# Fitting a nanobody to the VOC domain of human HPDL

A loop phenylalanine stood out in the binding site, because the starting nanobody met it with its framework rather than its complementarity-determining regions (CDRs). It belonged to the target, the VOC domain of human 4-hydroxyphenylpyruvate dioxygenase-like protein (HPDL). All structures and binding effects described here were computed, not measured.

Target sequence: RVDHLTLACTPGSSPTLLRWFHDCLGFCHLPLSPGEDPELGLEMTAGFGLGGLRLTALQAQPGSIVPTLVLAESLPGATTRQDQVEQFLARHKGPGLQHVGLYTPNIVEATEGVATAGGQFLAPPGAYYQQPGKERQIRAAGHEPHLLARQGILLDGDKGKFLLQVFTK

Starting nanobody: QVQLQESGGGLVQAGGSLRLSCAASGRISDFFYMGWYRQAPGKEREFVATISSDGSTNYADSVKGRFTISRDNAKNTVYLQMNSLKPEDTAVYYCAAIPRFLARFLPPGQPLGYWGQGTQVTVSS

Predicted starting complex, target first:
């Protein structure tokens, strides 16, 4: 099933899009972090002059089957590198759906099946699996870090609540 | 938005100790990992240590056994105790709060979060 949609947006467009989804489709702001400013969303940087992104999440009415919508835009102040939203906007020649989060009961099997059929996945940076505590987190979830890394499967979460994901090209 | 402020840096002789503090302006929820990174002049940013909300820690190999990360939830503060300091530890040290589930909504890329302004640590020989 569809878990979420991420829409890449032009800089500054999130408030207008938020208002449109709210007024026309009944979406409400869904805080990604406690204390988040609804008008600014979750503003985060990479530090060191590497830029940042603003994420704004929207959810339809409670109990709806409509997936969570995430708006992603580059923060102002320009960077020394083009971020993933800027890259998408250039390649796509405008705003659009950057990716769709899908749920599967068995991501390892599903990933193998897609790869056998010729599907390709984004390779997470090796640094992702070298993150502090990531290997222990993966083993605590009952998986082997090198096997997930080979398949491009990410694992996030905390004790007792883990999410496994893969990103297609 | 969370603002982070480091303190406790300074000049110390090799073999000495320093304790860095990172005060957060708002409540740091379970949504974030807290950690320390450092950057020496002309070098890329280097991971030092992290602590999760349940107290689990991780350290770079270069500092294991010498550095200890801890947190005081009542004070909304994270600490880095640095012992047996070496000249190679000379750097600007940055505190960071990194969202635990960010990769859920974005393809993997540069780590994004809240970063402090940094505090200088200089270890003389």
């Amino acid at each position: 099933r569809v878990d979420h949609l991420t829409l890449a947006c032009t800089p500054g467009s999130s408030p207008t899009l938020l208002r449109w989804f709210h007024d026309c489709l009944g979406f409400c702001h869904l805080p990604l972090s406690p204390g988040e400013d609804p008008e600014l969303g979750l503003e985060m940087t990479a530090g060191f002059g590497l830029g940042g992104l603003r994420l704004t999440a929207l959810q339809a009415q409670p109990g709806s089957i409509v997936p969570t919508l995430v708006l992603a835009e580059s923060l102002p102040g320009a960077t020394t590198r083009q971020d993933q939203v800027e890259q998408f906007l250039a390649r796509h020649k405008g705003p659009g759906l950057q990716h769709v989060g899908l749920y599967t009961p068995n991501i390892v099997e599903a990933t193998e099946g897609v790869a056998t059929a010729g599907g390709q996945f984004l390779a997470p940076p090796g640094a992702y699996y070298q993150q502090p505590g990531k290997e222990r987190q993966i083993r605590a979830a009952g998986h082997e870090p090198h096997l997930l890394a080979r398949q491009g499967i990410l694992l996030d979460g905390d004790k007792g609540k883990f999410l496994l994901q893969v990103f297609t090209k | 938005q969370v603002q982070l402020q480091e303190s406790g840096g300074g000049l110390v002789q090799a073999g000495g100790s320093l304790r860095l503090s990172c005060a957060a302006s708002g409540r740091i929820s379970d949504f974030f990992y807290m950690g320390w990174y450092r950057q020496a002049p002309g070098k890329e940013r280097e991971f030092v240590a992290t602590i999760s909300s349940d107290g689990s820690t991780n350290y770079a190999d270069s500092v294991k056994g010498r550095f200890t990360i801890s947190r005081d939830n009542a004070k909304n503060t994270v600490y880095l105790q640095m012992n047996s300091l070496k000249p190679e530890d000379t750097a600007v040290y940055y505190c960071a709060a990194i969202p635990r589930f960010l990769a859920r909504f974005l393809p993997p890329g540069q780590p994004l979060g809240y970063w402090g302004q940094g505090t200088q640590v200089t270890v003389s020989s």

Numbering is sequential along each chain, and residues belong to the nanobody unless marked as the target's. Each mutant was made from, and compared with, the incumbent, the best design up to that point.

## 1. p.Phe31Tyr, p.Phe105Leu and p.Leu106Phe

Combining p.Phe31Tyr in CDR1 with p.Phe105Leu and p.Leu106Phe in CDR3 left predicted binding about the same, so the starting design remained the incumbent. Leu106 had touched target Leu55, whereas the larger Phe106 reached target Thr6, Leu53, Ala72, Gln84 and Val85. Leu105 kept its backbone hydrogen bonds but lost target His4, and Tyr31 touched only target Pro34. Gains and losses may have cancelled.

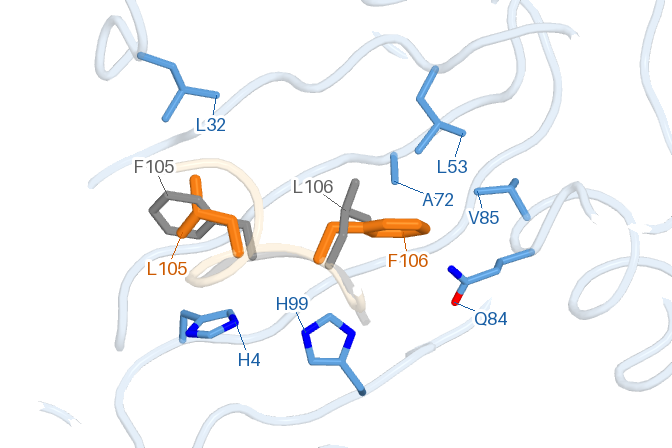
The p.Leu106Phe and p.Phe105Leu sites, with old side chains gray, new ones orange, and target residues including His4, Leu53 and Val85 blue. Only one of the repeated predictions is pictured each time, with dashes for its possible hydrogen bonds; only those that persist from model to model count as bonds in the text.

## 2. p.Ser29Ile, p.Phe31Leu and p.Arg104Thr

With p.Ser29Ile and p.Phe31Leu in CDR1 and p.Arg104Thr in CDR3, the design ranked worse and was dropped. Ser29 had only grazed the target, but Phe31 had lain against a target loop, and Arg104 had formed a salt bridge with target Asp3. Short, neutral threonine cannot make that bridge. However, the mutant could not be placed reliably, and no single mutation could be blamed.

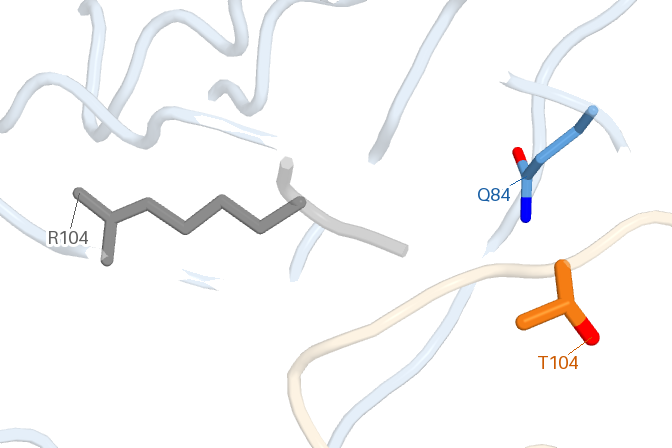
The p.Arg104Thr site near target Gln84, with the old binder superimposed on the new pose.

## 3. p.Phe31Tyr

On its own, p.Phe31Tyr was predicted to be tolerated, without displacing the incumbent. Phe31 had rested against target Leu32, Ser33 and Pro34, while the more polar tyrosine held no steady contact. Elsewhere, Arg100 gained a salt bridge with target Asp158. Either the CDR1 contact mattered little or other shifts compensated.

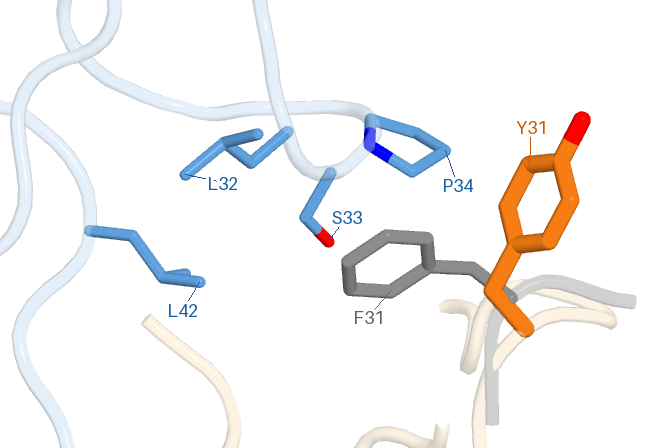
The p.Phe31Tyr site with target Leu32, Ser33, Pro34 and Leu42.

## 4. p.Phe105Leu

The single mutation p.Phe105Leu left the ranking essentially unchanged and was not kept. Leucine lost target Leu32 but still touched target His4 and Val70, and its backbone still hydrogen-bonded to target Thr6 and His99. A smaller hydrophobic side chain apparently sufficed against these strands.

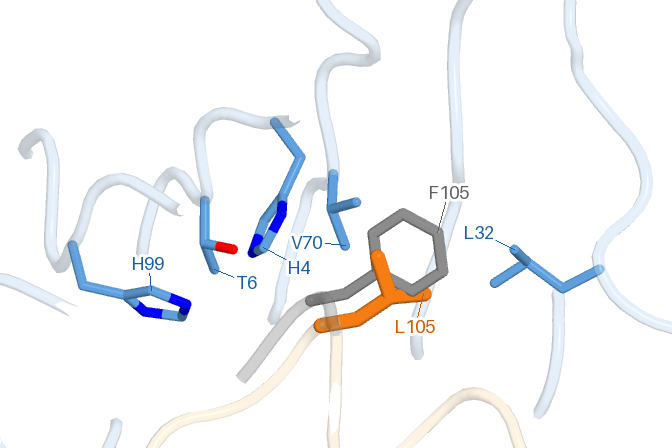
The p.Phe105Leu site among target His4, Thr6, Leu32, Val70 and His99.

## 5. p.Phe31Tyr, p.Phe101Ile and p.Leu106Phe

Together, p.Phe31Tyr, p.Phe101Ile and p.Leu106Phe gave stronger predicted binding, making this the new incumbent. In CDR3, Phe101 had merely brushed target Asp156, whereas Ile101 found a hydrophobic partner in target Leu32. Phe106 retained target Leu55 and added target Leu53, Ala72, Gln84 and Val85, while Tyr31 kept only target Pro34. Fuller nonpolar packing was a plausible cause, although neither CDR3 mutation was tested alone.

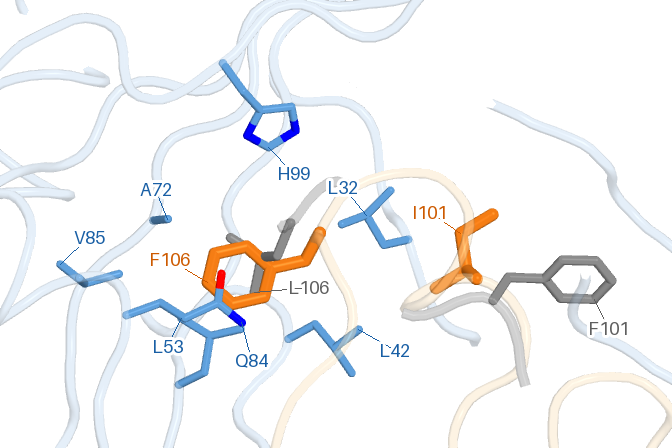
The p.Leu106Phe and p.Phe101Ile sites with target Leu32, Leu53, Ala72, Gln84 and Val85.

## 6. p.Phe32Tyr, p.Tyr33Asp and p.Phe105Leu

Adding p.Phe32Tyr, p.Tyr33Asp and p.Phe105Leu was slightly favored by the calculation, and all three were carried forward. Neither CDR1 position touched the target steadily, before or after. Leu105 preserved the packing against target His4, Leu32 and Val70, while a backbone hydrogen bond moved from target Thr6 to target His4. Arg104 lost its salt bridge. These contacts offered no clear reason for the small gain.

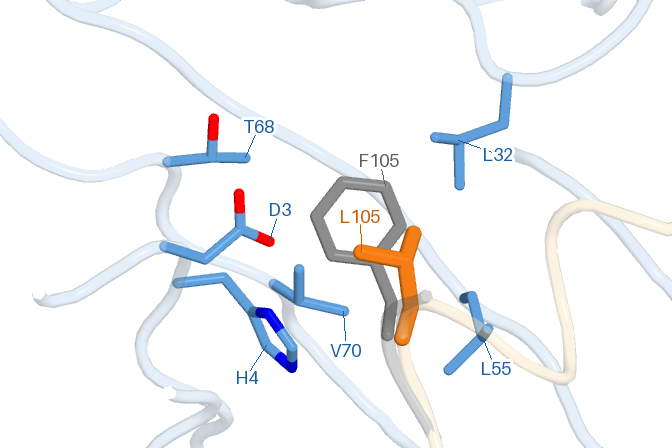
The p.Phe105Leu site with target Asp3, His4, Leu32 and Val70.

## 7. p.Ser52Thr

In CDR2, p.Ser52Thr made no appreciable difference to predicted binding, and the incumbent stayed. Serine had only skimmed target Asp158, and threonine, with its extra methyl group, found no steady partner. Arg104 regained its bridge to target Asp3 without evident net benefit.

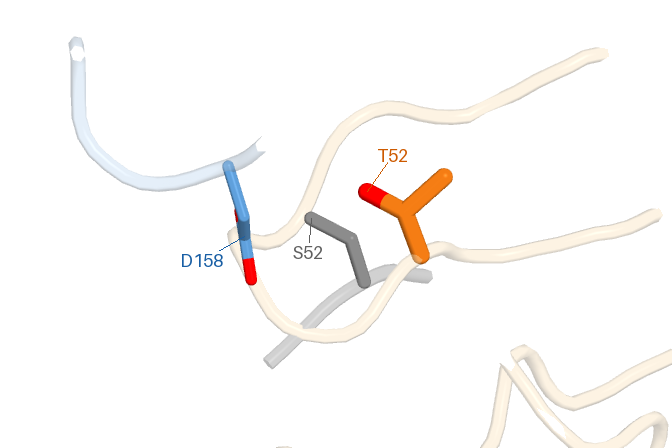
The p.Ser52Thr site beside target Asp158.

## 8. p.Asn58Lys

Another CDR2 mutation, p.Asn58Lys, ranked about level with the incumbent and was set aside. Like asparagine, lysine lay against target Pro132, but it brought a positive charge near target Lys134. Any repulsion may have been mild, or offset by the Arg104 salt bridge, which again returned.

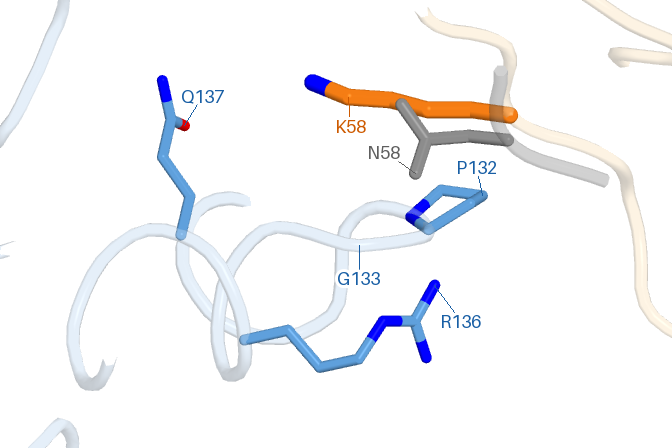
The p.Asn58Lys site with target Pro132, Gly133, Arg136 and Gln137.

## 9. p.Ser52Tyr, p.Ala103Leu and p.Leu112Glu

The combination of p.Ser52Tyr, p.Ala103Leu and p.Leu112Glu was predicted to destabilize the complex severely and was discarded. No dependable pose emerged, leaving only the old contacts as clues. In CDR3, Leu112 had nestled among target Met44, Ala46, Gly52 and Leu53, a nonpolar patch likely to suit charged glutamate poorly. Added bulk at positions 52 and 103 could also have contributed.

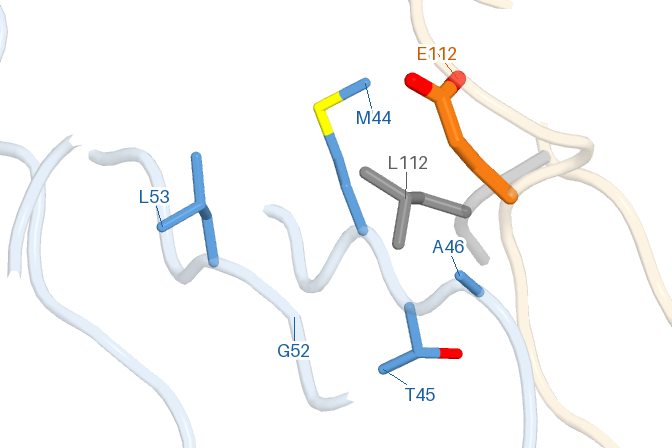
The p.Leu112Glu site with target Met44, Thr45, Ala46, Gly52 and Leu53.

## 10. p.Ala103Pro

After p.Ala103Pro, predicted binding was weaker, so alanine stayed. Proline kept the backbone hydrogen bond to target Gln165 and added contact with target Asp156. Its neighbors shifted, however: Arg104 gained backbone hydrogen bonds but left target Leu163, Leu105 lost its bond to target His4, and Phe106 left target Thr6. Proline's rigid ring may have distorted this stretch of CDR3.

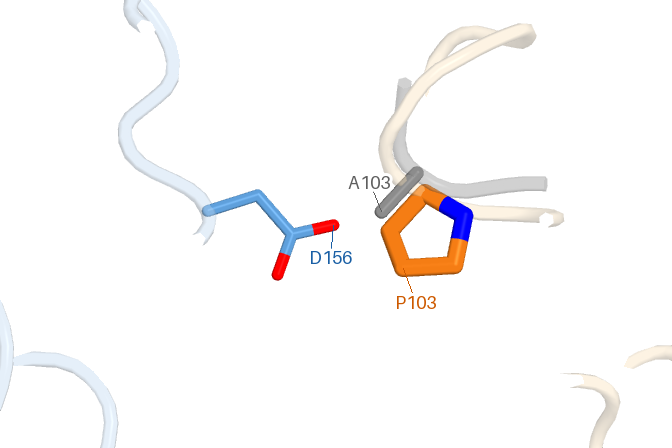
The p.Ala103Pro site beside target Asp156.

## 11. p.Asn58Tyr, p.Ala103Asn and p.Pro107Trp

A mutant carrying p.Asn58Tyr, p.Ala103Asn and p.Pro107Trp was disfavored by the calculation and not retained. Tyr58 added target Gly133, and Trp107 in CDR3 left target His99 while spreading onto target Leu122, Ala123 and Pro124. Meanwhile, Asn103, Leu105 and Pro108 lost backbone hydrogen bonds to target Gln165, His4 and Gln84, respectively. The larger side chains may have unseated the loop, though their separate effects were unknown.

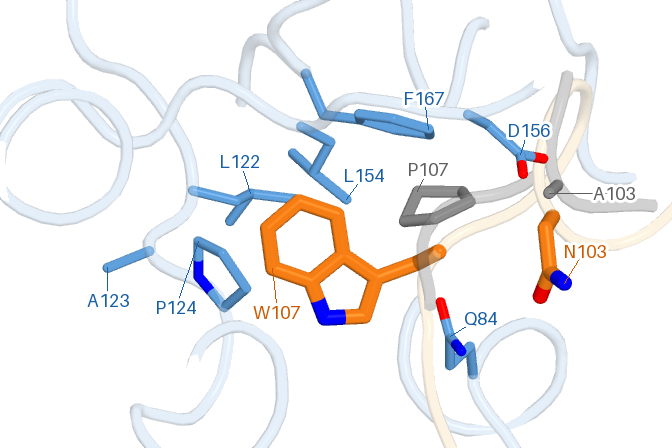
The p.Pro107Trp and p.Ala103Asn sites with target Gln84, Leu122, Pro124, Asp156 and Phe167.

## 12. p.Ala103Gly

Removing a methyl group through p.Ala103Gly was predicted to be neutral, and the incumbent stood. Glycine lost the backbone hydrogen bond to target Gln165, but Arg104 formed one instead. Alongside the proline result, this suggested that small size or backbone freedom mattered more here than which residue supplied the bond.

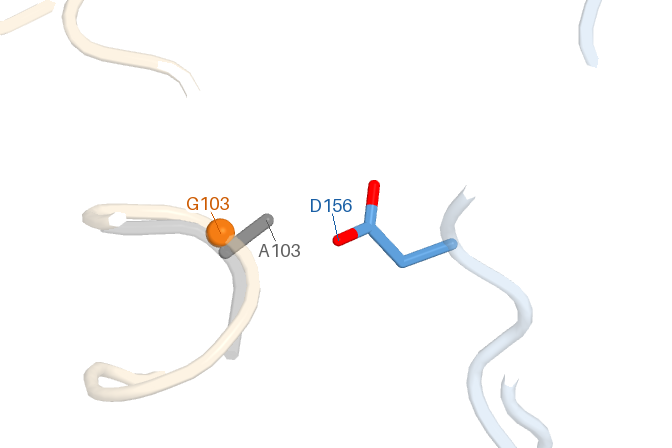
The p.Ala103Gly site beside target Asp156.

## 13. p.Ser53Tyr, p.Phe106Leu and p.Gly113His

With p.Ser53Tyr, p.Phe106Leu and p.Gly113His, predicted binding was far weaker, and the mutant was rejected. Its pose was too uncertain to interpret. Previously, Ser53 in CDR2 had hydrogen-bonded to target Asp158, and Gly113 in CDR3 had paired backbone to backbone with target Thr45. Bulky rings could have obstructed either close approach. Leucine at 106 may have cost packing, but earlier designs had been placed with it, so it seemed unlikely to be the whole explanation.

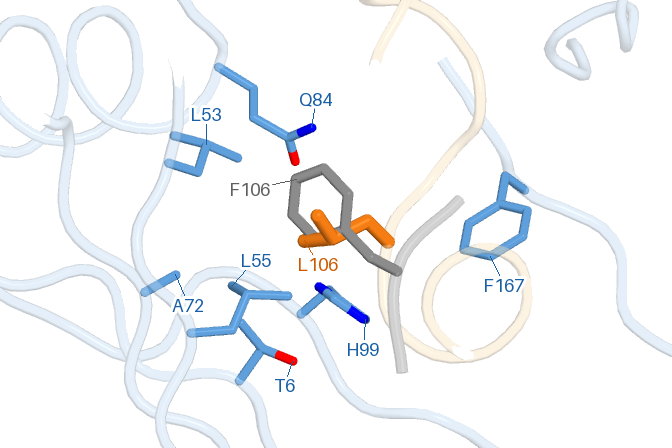
The p.Phe106Leu site with target Thr6, Leu53, Leu55, Gln84 and His99.

## 14. p.Ile98Thr

Near the start of CDR3, p.Ile98Thr was predicted to be slightly advantageous and entered the incumbent. Neither isoleucine nor the smaller, polar threonine contacted the target steadily. Asn58 left target Pro132 and Arg104 recovered its bridge to target Asp3, but that bridge had also returned in mutants 7 and 8 without a gain. The contacts therefore left the improvement unexplained.

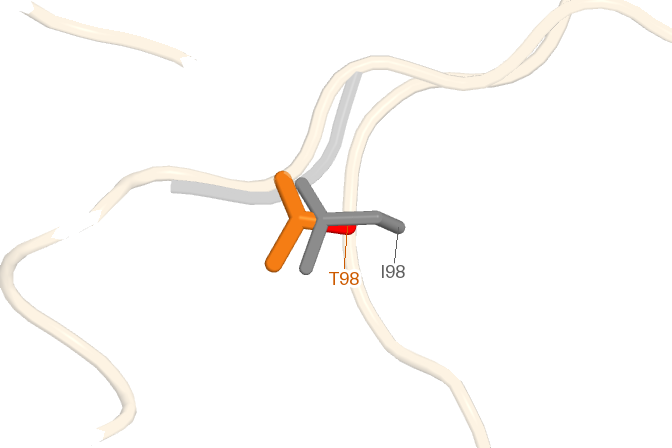
The p.Ile98Thr site, with no target residue close enough to be drawn.

## The resulting design and the target's preferences

Mutant 14 was the best overall, carrying p.Phe31Tyr, p.Phe32Tyr, p.Tyr33Asp, p.Ile98Thr, p.Phe101Ile, p.Phe105Leu and p.Leu106Phe. It ranked far better than the starting design, with moderate confidence in its predicted interface.

Final sequence: QVQLQESGGGLVQAGGSLRLSCAASGRISDYYDMGWYRQAPGKEREFVATISSDGSTNYADSVKGRFTISRDNAKNTVYLQMNSLKPEDTAVYYCAATPRILARLFPPGQPLGYWGQGTQVTVSS

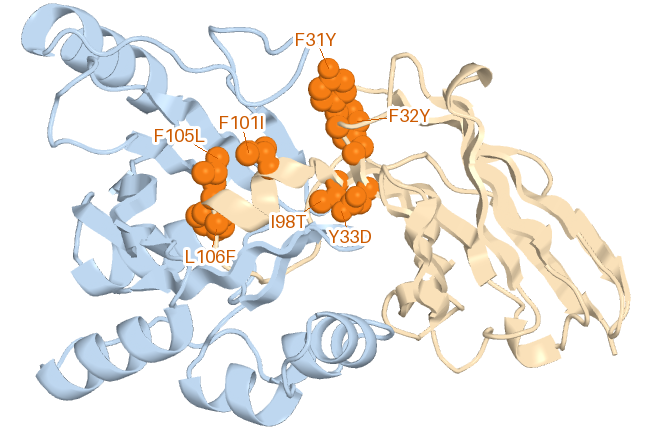
The whole final complex, with the target pale blue, the binder pale orange and the changed side chains as orange spheres.

The predictions favored a largely hydrophobic CDR3 laid against the target's strands. Position 105 accepted leucine or phenylalanine. Ile101 against target Leu32 and Phe106 against target Leu53, Leu55 and Val85 were favored as part of a combination. Pro107 and Pro108 covered further nonpolar surface, while backbone hydrogen bonds from positions 103, 105, 107 and 113 appeared to anchor the loop. Around this core, Arg104 paired with target Asp3, and Arg100, Ser52 and Ser53 with target Asp158. Framework Arg45 and Tyr94, never varied, held the target's loop phenylalanine, Phe48.

The calculations also favored keeping alanine or glycine at 103 and avoiding proline there. More tentatively, since the evidence came from combined mutations, they argued against a charge at 112, the loss of Arg104, and bulky replacements at 52, 53, 103, 107 or 113.